User: The target is a bacterial DUF1810 domain-containing protein, and the binder is an antibody Fv.

Target sequence: MNDFDDFQRFLDAQNPVYAQVCDELKHGRKQSHWMWFVFPQIQGLGASAMAQRFALSSLAEAQAYLRHPILGPRLRETTQLVNLVGDRSIEEIFGYPDYLKFRSSVTLFARATNDNDVFVEALRKYFGGEADPRTLDLL

Starting design: VH: EVQLVQSGAEVKKPGESLKISCKGSGYNFNLHWLGWVRQMPGKGLEWMGIILPNDGETRYSPSFQGQVTISADKSITTAYLQWSSLKASDTAMYYCARQVVGGLGGYWGQGTLVTVSS VL: DIVMTQTPLSSPVTLGQPASISCRSSQSLELLPGLNFLSWLQQRPGQPPRLLIYDASTRASGVPDRFSGSGAGTDFTLKISRVEAEDVGVYYCMQYAEQPLTFGGGTKVEIK

Folding the sequences together gives this model.
């Protein structure tokens, strides 16, 4: 087991701000810095310290993340909140470059489970049904 | 086990070109940012930059931007550090290191000593 | 660039006694509450650097518990509770909060 497989890092980052994350998404605009640990990406996409700290190392780790009794439900809840935003583009919700991180994250998790309707809906609604090719190349 | 094995020591003259290598094994080479660190004789550590081998994306320290080229060949799981024209001030030990939690630090190559003298 | 200032430059220590190394950053490394992007590295004579501590206080795998890290924000400390002969070398703090990654100037620990 390497040090990157510890999901506690996500709980430690999310727990203090999770209510705020949901509040911002309900209002249709991200306003604070939480993208990396709320919508994780596959390792290899971002160079920043935060991107590398919260990257998932494999499809298997993304599957385990979804099975986590707290983190899985949170990811589905936050993705559904994004899908419920009306009358805004994903660029208006997240801004550059965070909307690209969202695409990468939902691409990863759409591949991580057969029960993926919430992630596929995000791709359909905001990205014309097109997955992130950089994420797929890294799987 | 993760290993980073660097090419051997080099003795060069000013103005010559040089390309040193770092071969990674025991992990998926394409998925991990790999960095280069310089240590001048008797001095501390300096981060030079990093590369993601998957697509060759690089980030350089401003101090090294335009001074060296970082590259990778993922088919042989090898990263490179290269100079088009060496200076005596390039005399140093050069380490490659794989990025982990904690930045560059979990896995280091053994070092490549580069000596540049006239 | 984040400047890392490390003190002392040299720390001669009697075998079995504690050592303490200070590192100060020019801006906060606490990017999230309780999460500080600061590592400590050990470089034994003639060897590459080795990760000791990351996230300011978390020991890397295989590092003896006599090494401990503490601090937050801009002020950090590495402590060795009982210095052993194998602890001789140079210790560096390193920030990984933003690029370029930057290091302290190093502290030489030696047995007196």

How does this design sit on the target?

Expert: All structures and binding effects described here are computed predictions, not measurements. HC and LC mark the binder's heavy and light chains, and numbering is sequential along each chain.

The heavy chain covers a target loop and its neighbors. HC H32 hydrogen-bonds to target Q43, HC W33 to the backbone of target G46, and HC Q99 to target Q52. At the target's C-terminal helix, HC L31 rests against L138, HC N54 hydrogen-bonds to D137, and HC D55 forms a salt bridge with R134.

The light chain meets a largely hydrophobic helical surface, where LC L31, L32, L35 and F37 together cover target F37, A49, M50, R53 and F54. LC D55 pairs with the charge of target R53.

User: What does the mutation LC F37V do?

Expert: It ranks worse, so the starting sequence remains the working design. The phenylalanine in CDR-L1 lies across target A49, M50 and R53. Valine is probably too short to span that patch, although the variant has no reliably modelled pose to confirm this.

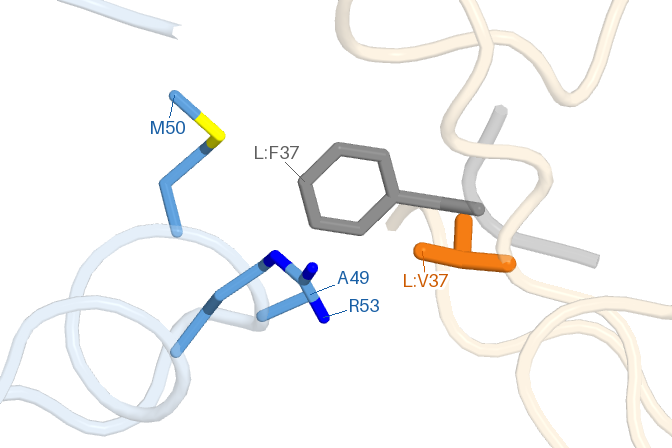
LC F37V is shown with the old side chain in gray, the new one in orange, and target A49, M50 and R53 in blue. Only one of the repeated predictions is pictured each time, with dashes for its possible hydrogen bonds; a bond that most other predictions lack is treated as absent in the text.

User: What about HC D55T?

Expert: The predicted effect is negative, and aspartate stays. This CDR-H2 residue forms the salt bridge with target R134, which uncharged threonine cannot reproduce. That is the likely cost, but the variant's placement is too uncertain to describe new contacts.

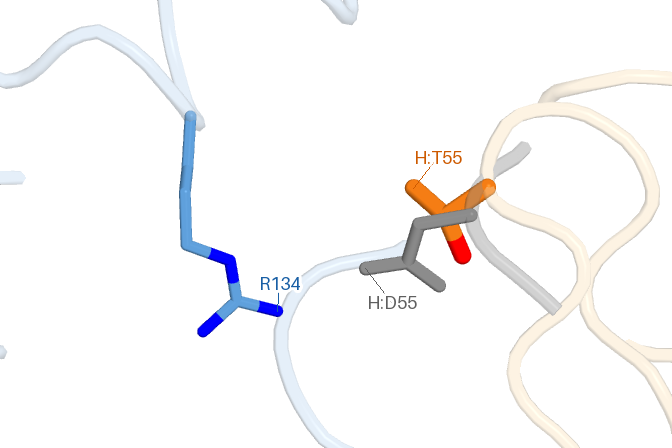
HC D55T is shown beside target R134.

User: How do HC N54G and LC A97V fare together?

Expert: The pair ranks worse and is dropped. HC N54 bonds to target D137 and leans on target L138, whereas LC A97 in CDR-L3 only grazes target A49. Glycine removes the bonding side chain, and valine adds bulk. Without a dependable pose or separate variants, neither can be singled out.

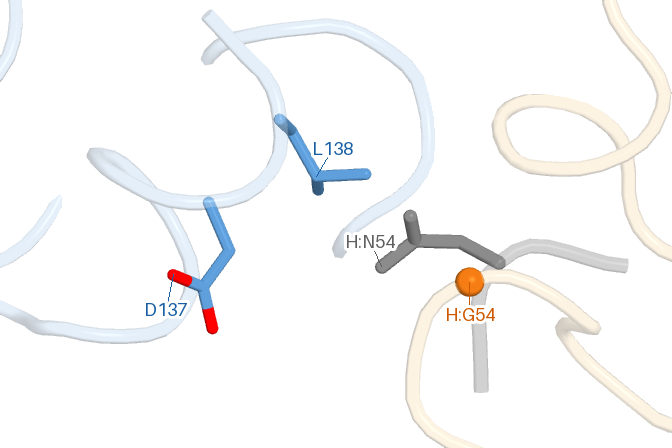
HC N54G is shown with target D137 and L138.

User: And LC F37T?

Expert: This mutation is predicted to be deleterious, so phenylalanine remains. No trustworthy pose emerges, but threonine, like valine, is small and branched near the backbone. Both results suggest that the surface formed by target A49, M50 and R53 prefers a broad side chain.

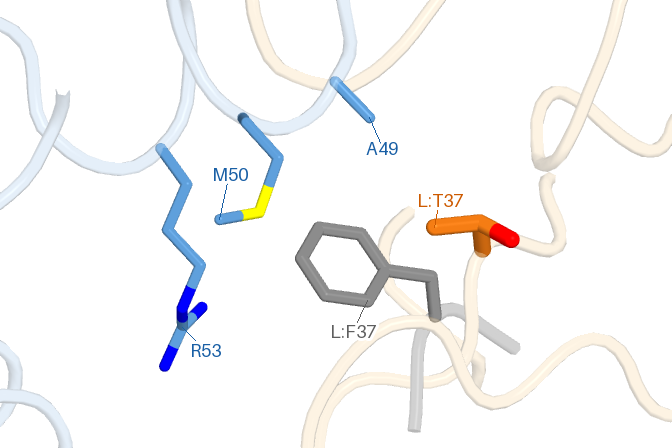
LC F37T appears with target A49, M50 and R53.

User: What happens with HC N54Y?

Expert: It ranks worse than the working design and is set aside. Tyrosine can hydrogen-bond, but its hydroxyl sits much farther out than the asparagine amide that meets target D137. A geometric mismatch is plausible, though the modelled complex is too uncertain to show one.

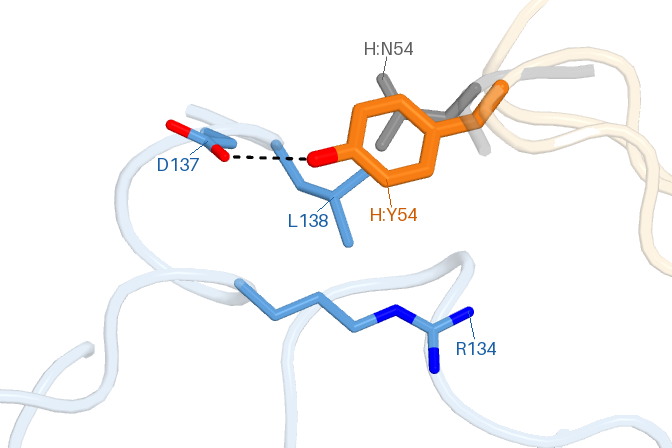
HC N54Y is drawn with target R134, D137 and L138.

User: What does HC N30R do?

Expert: This variant ranks better and becomes the working design. The asparagine in CDR-H1 only brushes target L138, while arginine hydrogen-bonds to the backbone of target D137. Backbone carbonyls near a helix's end often lack partners, and a long, positive donor is well suited to reach them. The gain apparently outweighs the loss of contact between HC V100 and V101 and target F4.

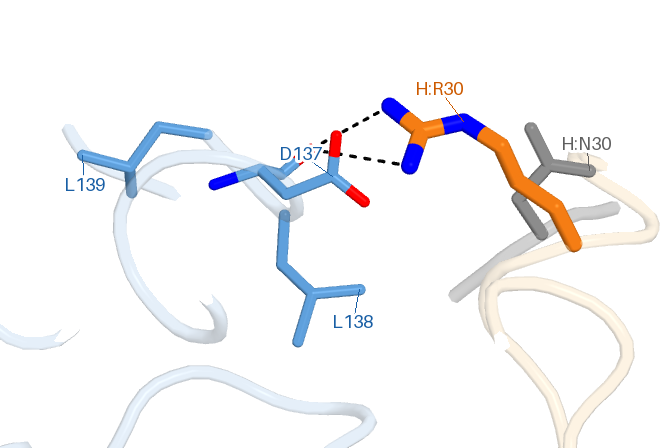
HC N30R is shown with target D137, L138 and L139.

User: And its neighbor, HC L31K?

Expert: The predicted effect is positive, so lysine joins HC R30 in the working design. Leucine simply rests against target L138. Lysine keeps that contact and adds a hydrogen bond to the same residue's backbone. Its combination of a hydrocarbon stem and a polar tip probably explains the benefit, even though HC H32 loses its hydrogen bond to target Q43.

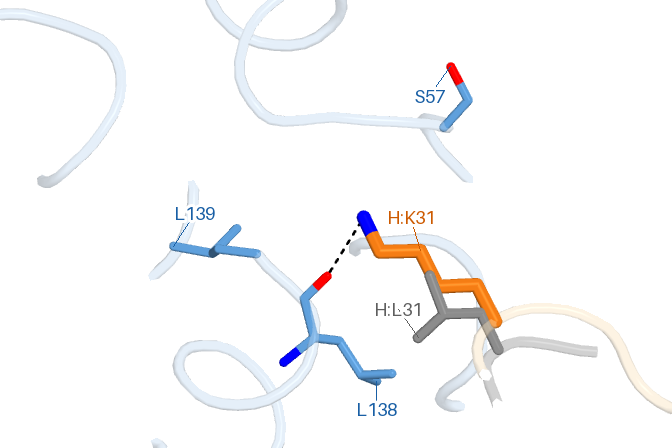
HC L31K appears with target S57, L138 and L139.

User: What if HC K31L is combined with HC Q99N?

Expert: The combination ranks worse, and neither mutation is kept. Returning to leucine gives up the backbone bond to target L138. In CDR-H3, HC Q99 at this stage only lies against target Q52. Asparagine hydrogen-bonds to that residue instead, and HC W33 gains contact with it. The previous variant suggests that losing lysine contributes, while the effect of HC Q99N alone is unknown.

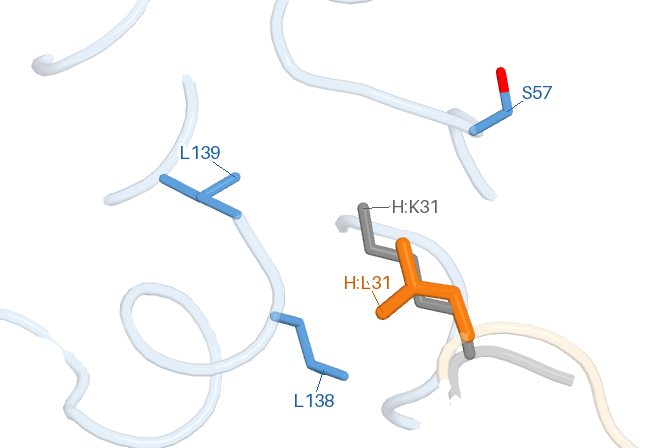
HC K31L is drawn with target S57, L138 and L139.

User: How does LC L32N compare?

Expert: It is predicted to be deleterious, and leucine stays. This CDR-L1 leucine nestles among target F37, M50 and F54, but asparagine retains only the contact with target F37. Although similar in size, a polar amide is probably a poor partner for this hydrophobic cluster.

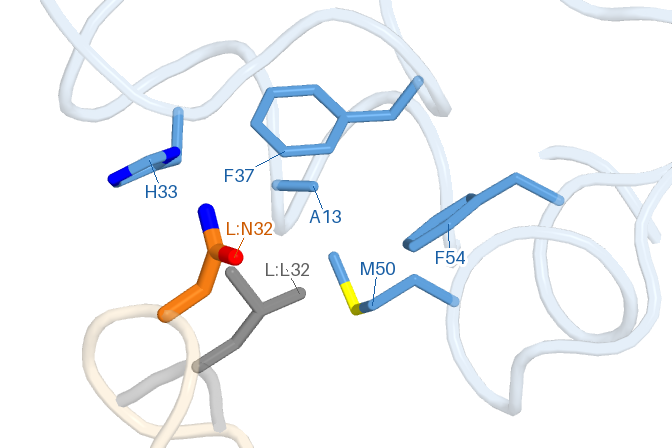
LC L32N is shown with target A13, H33, F37, M50 and F54.

User: What about HC Q99Y?

Expert: The prediction is neutral, so the working design keeps glutamine. Both side chains sit against target Q52. The position seems to have room for a ring without gaining anything from it.

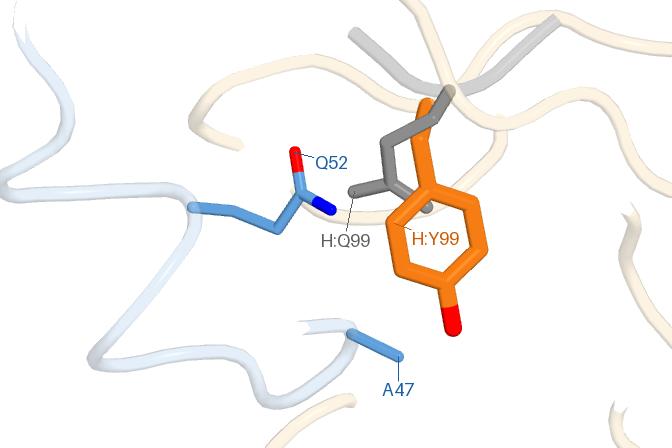
HC Q99Y appears beside target A47 and Q52.

User: What is the effect of HC N54F?

Expert: It ranks worse and is not carried forward. Phenylalanine lies against target D137 and L138, but it cannot make asparagine's hydrogen bond to the aspartate. Nonpolar contact appears to be an inadequate substitute for that bond.

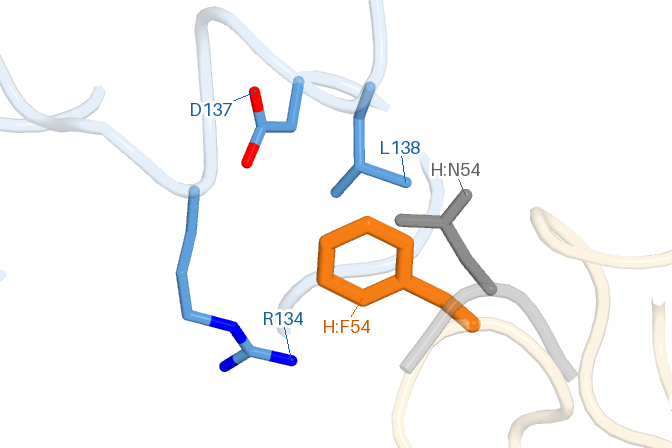
HC N54F is shown with target R134, D137 and L138.

User: And HC W33F together with LC L35I?

Expert: Their predicted effect is negative, leaving the working design unchanged. Phenylalanine still covers target G46 and A47, but it lacks the indole NH that tryptophan donates to the backbone of target G46. In CDR-L1, leucine lies along target R53, which isoleucine scarcely reaches. Either loss, or both, could be responsible.

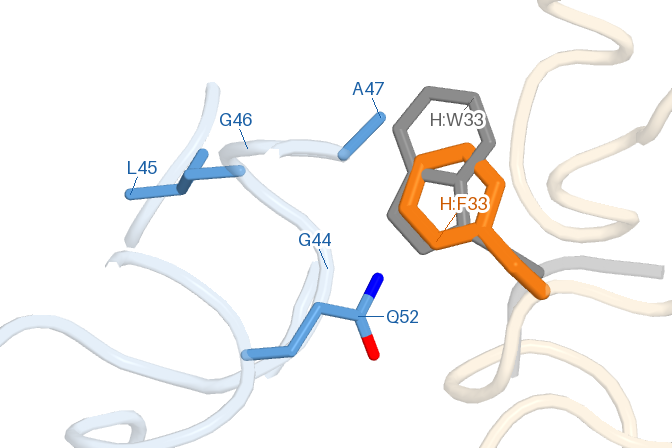
HC W33F is drawn with target G44, L45, G46, A47 and Q52.

User: How does HC R30L fare?

Expert: It ranks far worse, so arginine is retained. Leucine cannot bond to the backbone of target D137 and makes only glancing contact with target L138. HC N54 also loses its hydrogen bond to target D137. Losing both links to that residue may explain the size of the drop.

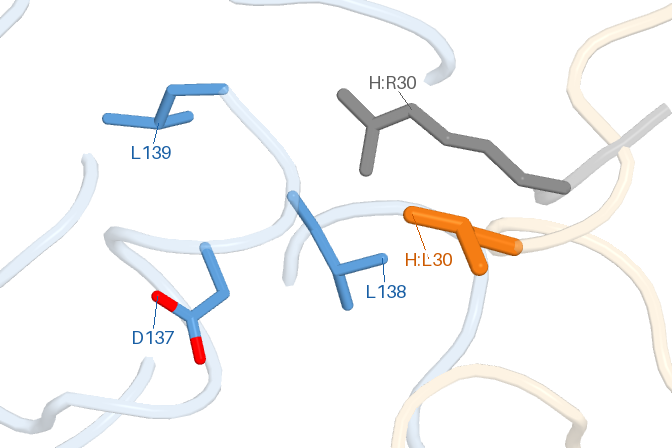
HC R30L appears with target D137, L138 and L139.

User: What does HC N54K do?

Expert: It is predicted to be strongly deleterious, and asparagine stays. Lysine keeps contact with target L138, but gives up the bond to target D137 and puts a positive charge near target R134. HC D55 and HC E57 both lose their salt bridges to that arginine. Repulsion probably disrupts this charged cluster, and a new salt bridge from HC R30 to target D137 does not make up for it.

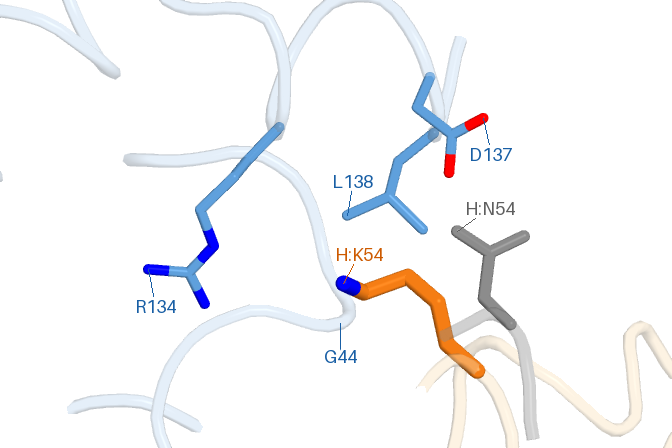
HC N54K is shown with target G44, R134, D137 and L138.

User: What about LC L32D?

Expert: This variant ranks worse and is discarded. Where leucine contacts target F37, M50 and F54, aspartate merely skims the first of them. As with asparagine here, the likely problem is lost hydrophobic contact, and a carboxylate is also costly to remove from water.

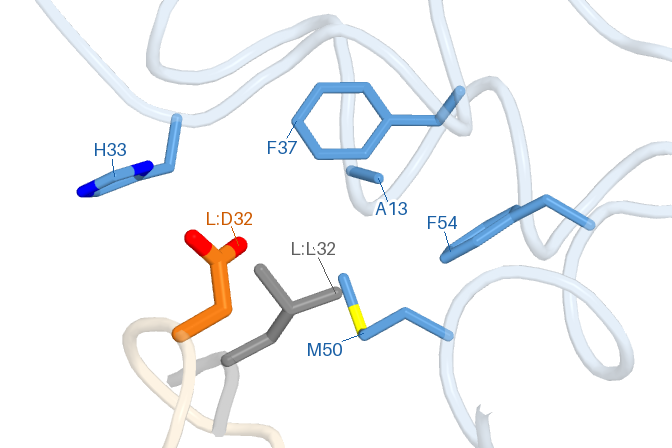
LC L32D is drawn with target A13, H33, F37, M50 and F54.

User: How do HC I50F and HC L52N fare together?

Expert: The pair is predicted to be beneficial, and both CDR-H2 mutations enter the working design. HC position 50 only grazes target A47, whether it holds isoleucine or phenylalanine. At HC position 52, leucine's nonpolar contact with target G44 becomes a hydrogen bond from asparagine to that glycine's backbone.

Elsewhere, HC R30 gains a salt bridge with target D137 and HC W33 gains a bond to the backbone of target L45, while LC L31 loses contact with target M50. The added polar contacts plausibly explain the gain, but neither mutation can be credited alone.

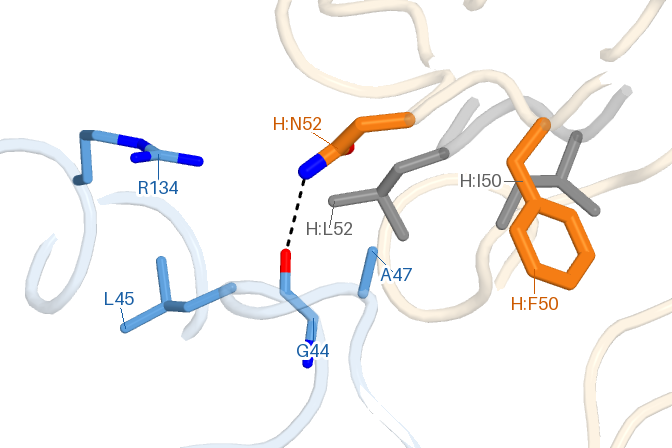
HC L52N and HC I50F appear with target G44, L45, A47 and R134.

User: What happens with HC R59N?

Expert: It ranks about the same, so arginine remains. The arginine in CDR-H2 rests on target A47, whereas asparagine hardly meets it, and LC Q99 loses its hydrogen bond to that alanine's backbone. The contacts do not explain why these losses carry no clear cost.

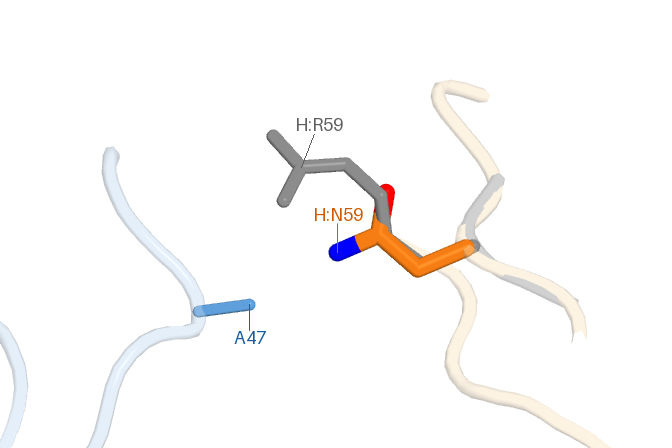
HC R59N is shown beside target A47.

User: Which design is best overall?

Expert: The working design carrying HC N30R, L31K, I50F and L52N, with the light chain unchanged. It ranks far better than the start, and its interface is predicted with confidence.

Final design: VH: EVQLVQSGAEVKKPGESLKISCKGSGYNFRKHWLGWVRQMPGKGLEWMGFINPNDGETRYSPSFQGQVTISADKSITTAYLQWSSLKASDTAMYYCARQVVGGLGGYWGQGTLVTVSS VL: DIVMTQTPLSSPVTLGQPASISCRSSQSLELLPGLNFLSWLQQRPGQPPRLLIYDASTRASGVPDRFSGSGAGTDFTLKISRVEAEDVGVYYCMQYAEQPLTFGGGTKVEIK

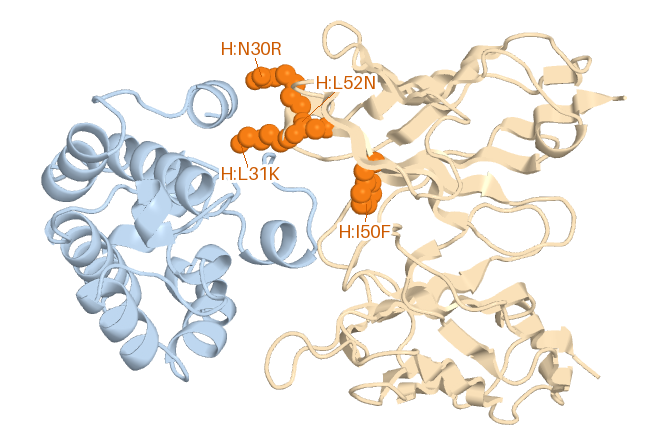
The whole final complex is shown with the target in pale blue, the binder in pale orange, and side chains that differ from the start as orange spheres.

User: What does this target want from a binder?

Expert: At the target's C-terminal helix, the predictions favor carefully placed charges and hydrogen bonds. Long, positive side chains at HC positions 30 and 31 reach target D137 and L138, while acidic HC D55 and E57 pair with target R134. HC position 54 does best with asparagine bonding to target D137. Aromatic rings rank worse there, and lysine at that position or leucine at HC position 30 is especially unfavorable.

Along the target loop from G44 to A47, the favored design offers hydrogen bonds to the backbone through HC W33 and HC N52, with HC F50 alongside, though the evidence for each comes from paired mutations. HC positions 59 and 99 appear more tolerant, accepting asparagine and tyrosine respectively.

Around target M50 and F54, the predictions favor hydrophobic cover from leucine at LC position 32 and phenylalanine at LC position 37, with LC D55 paired to target R53 nearby. They argue against polar or acidic replacements for LC L32 and against small side chains in place of LC F37.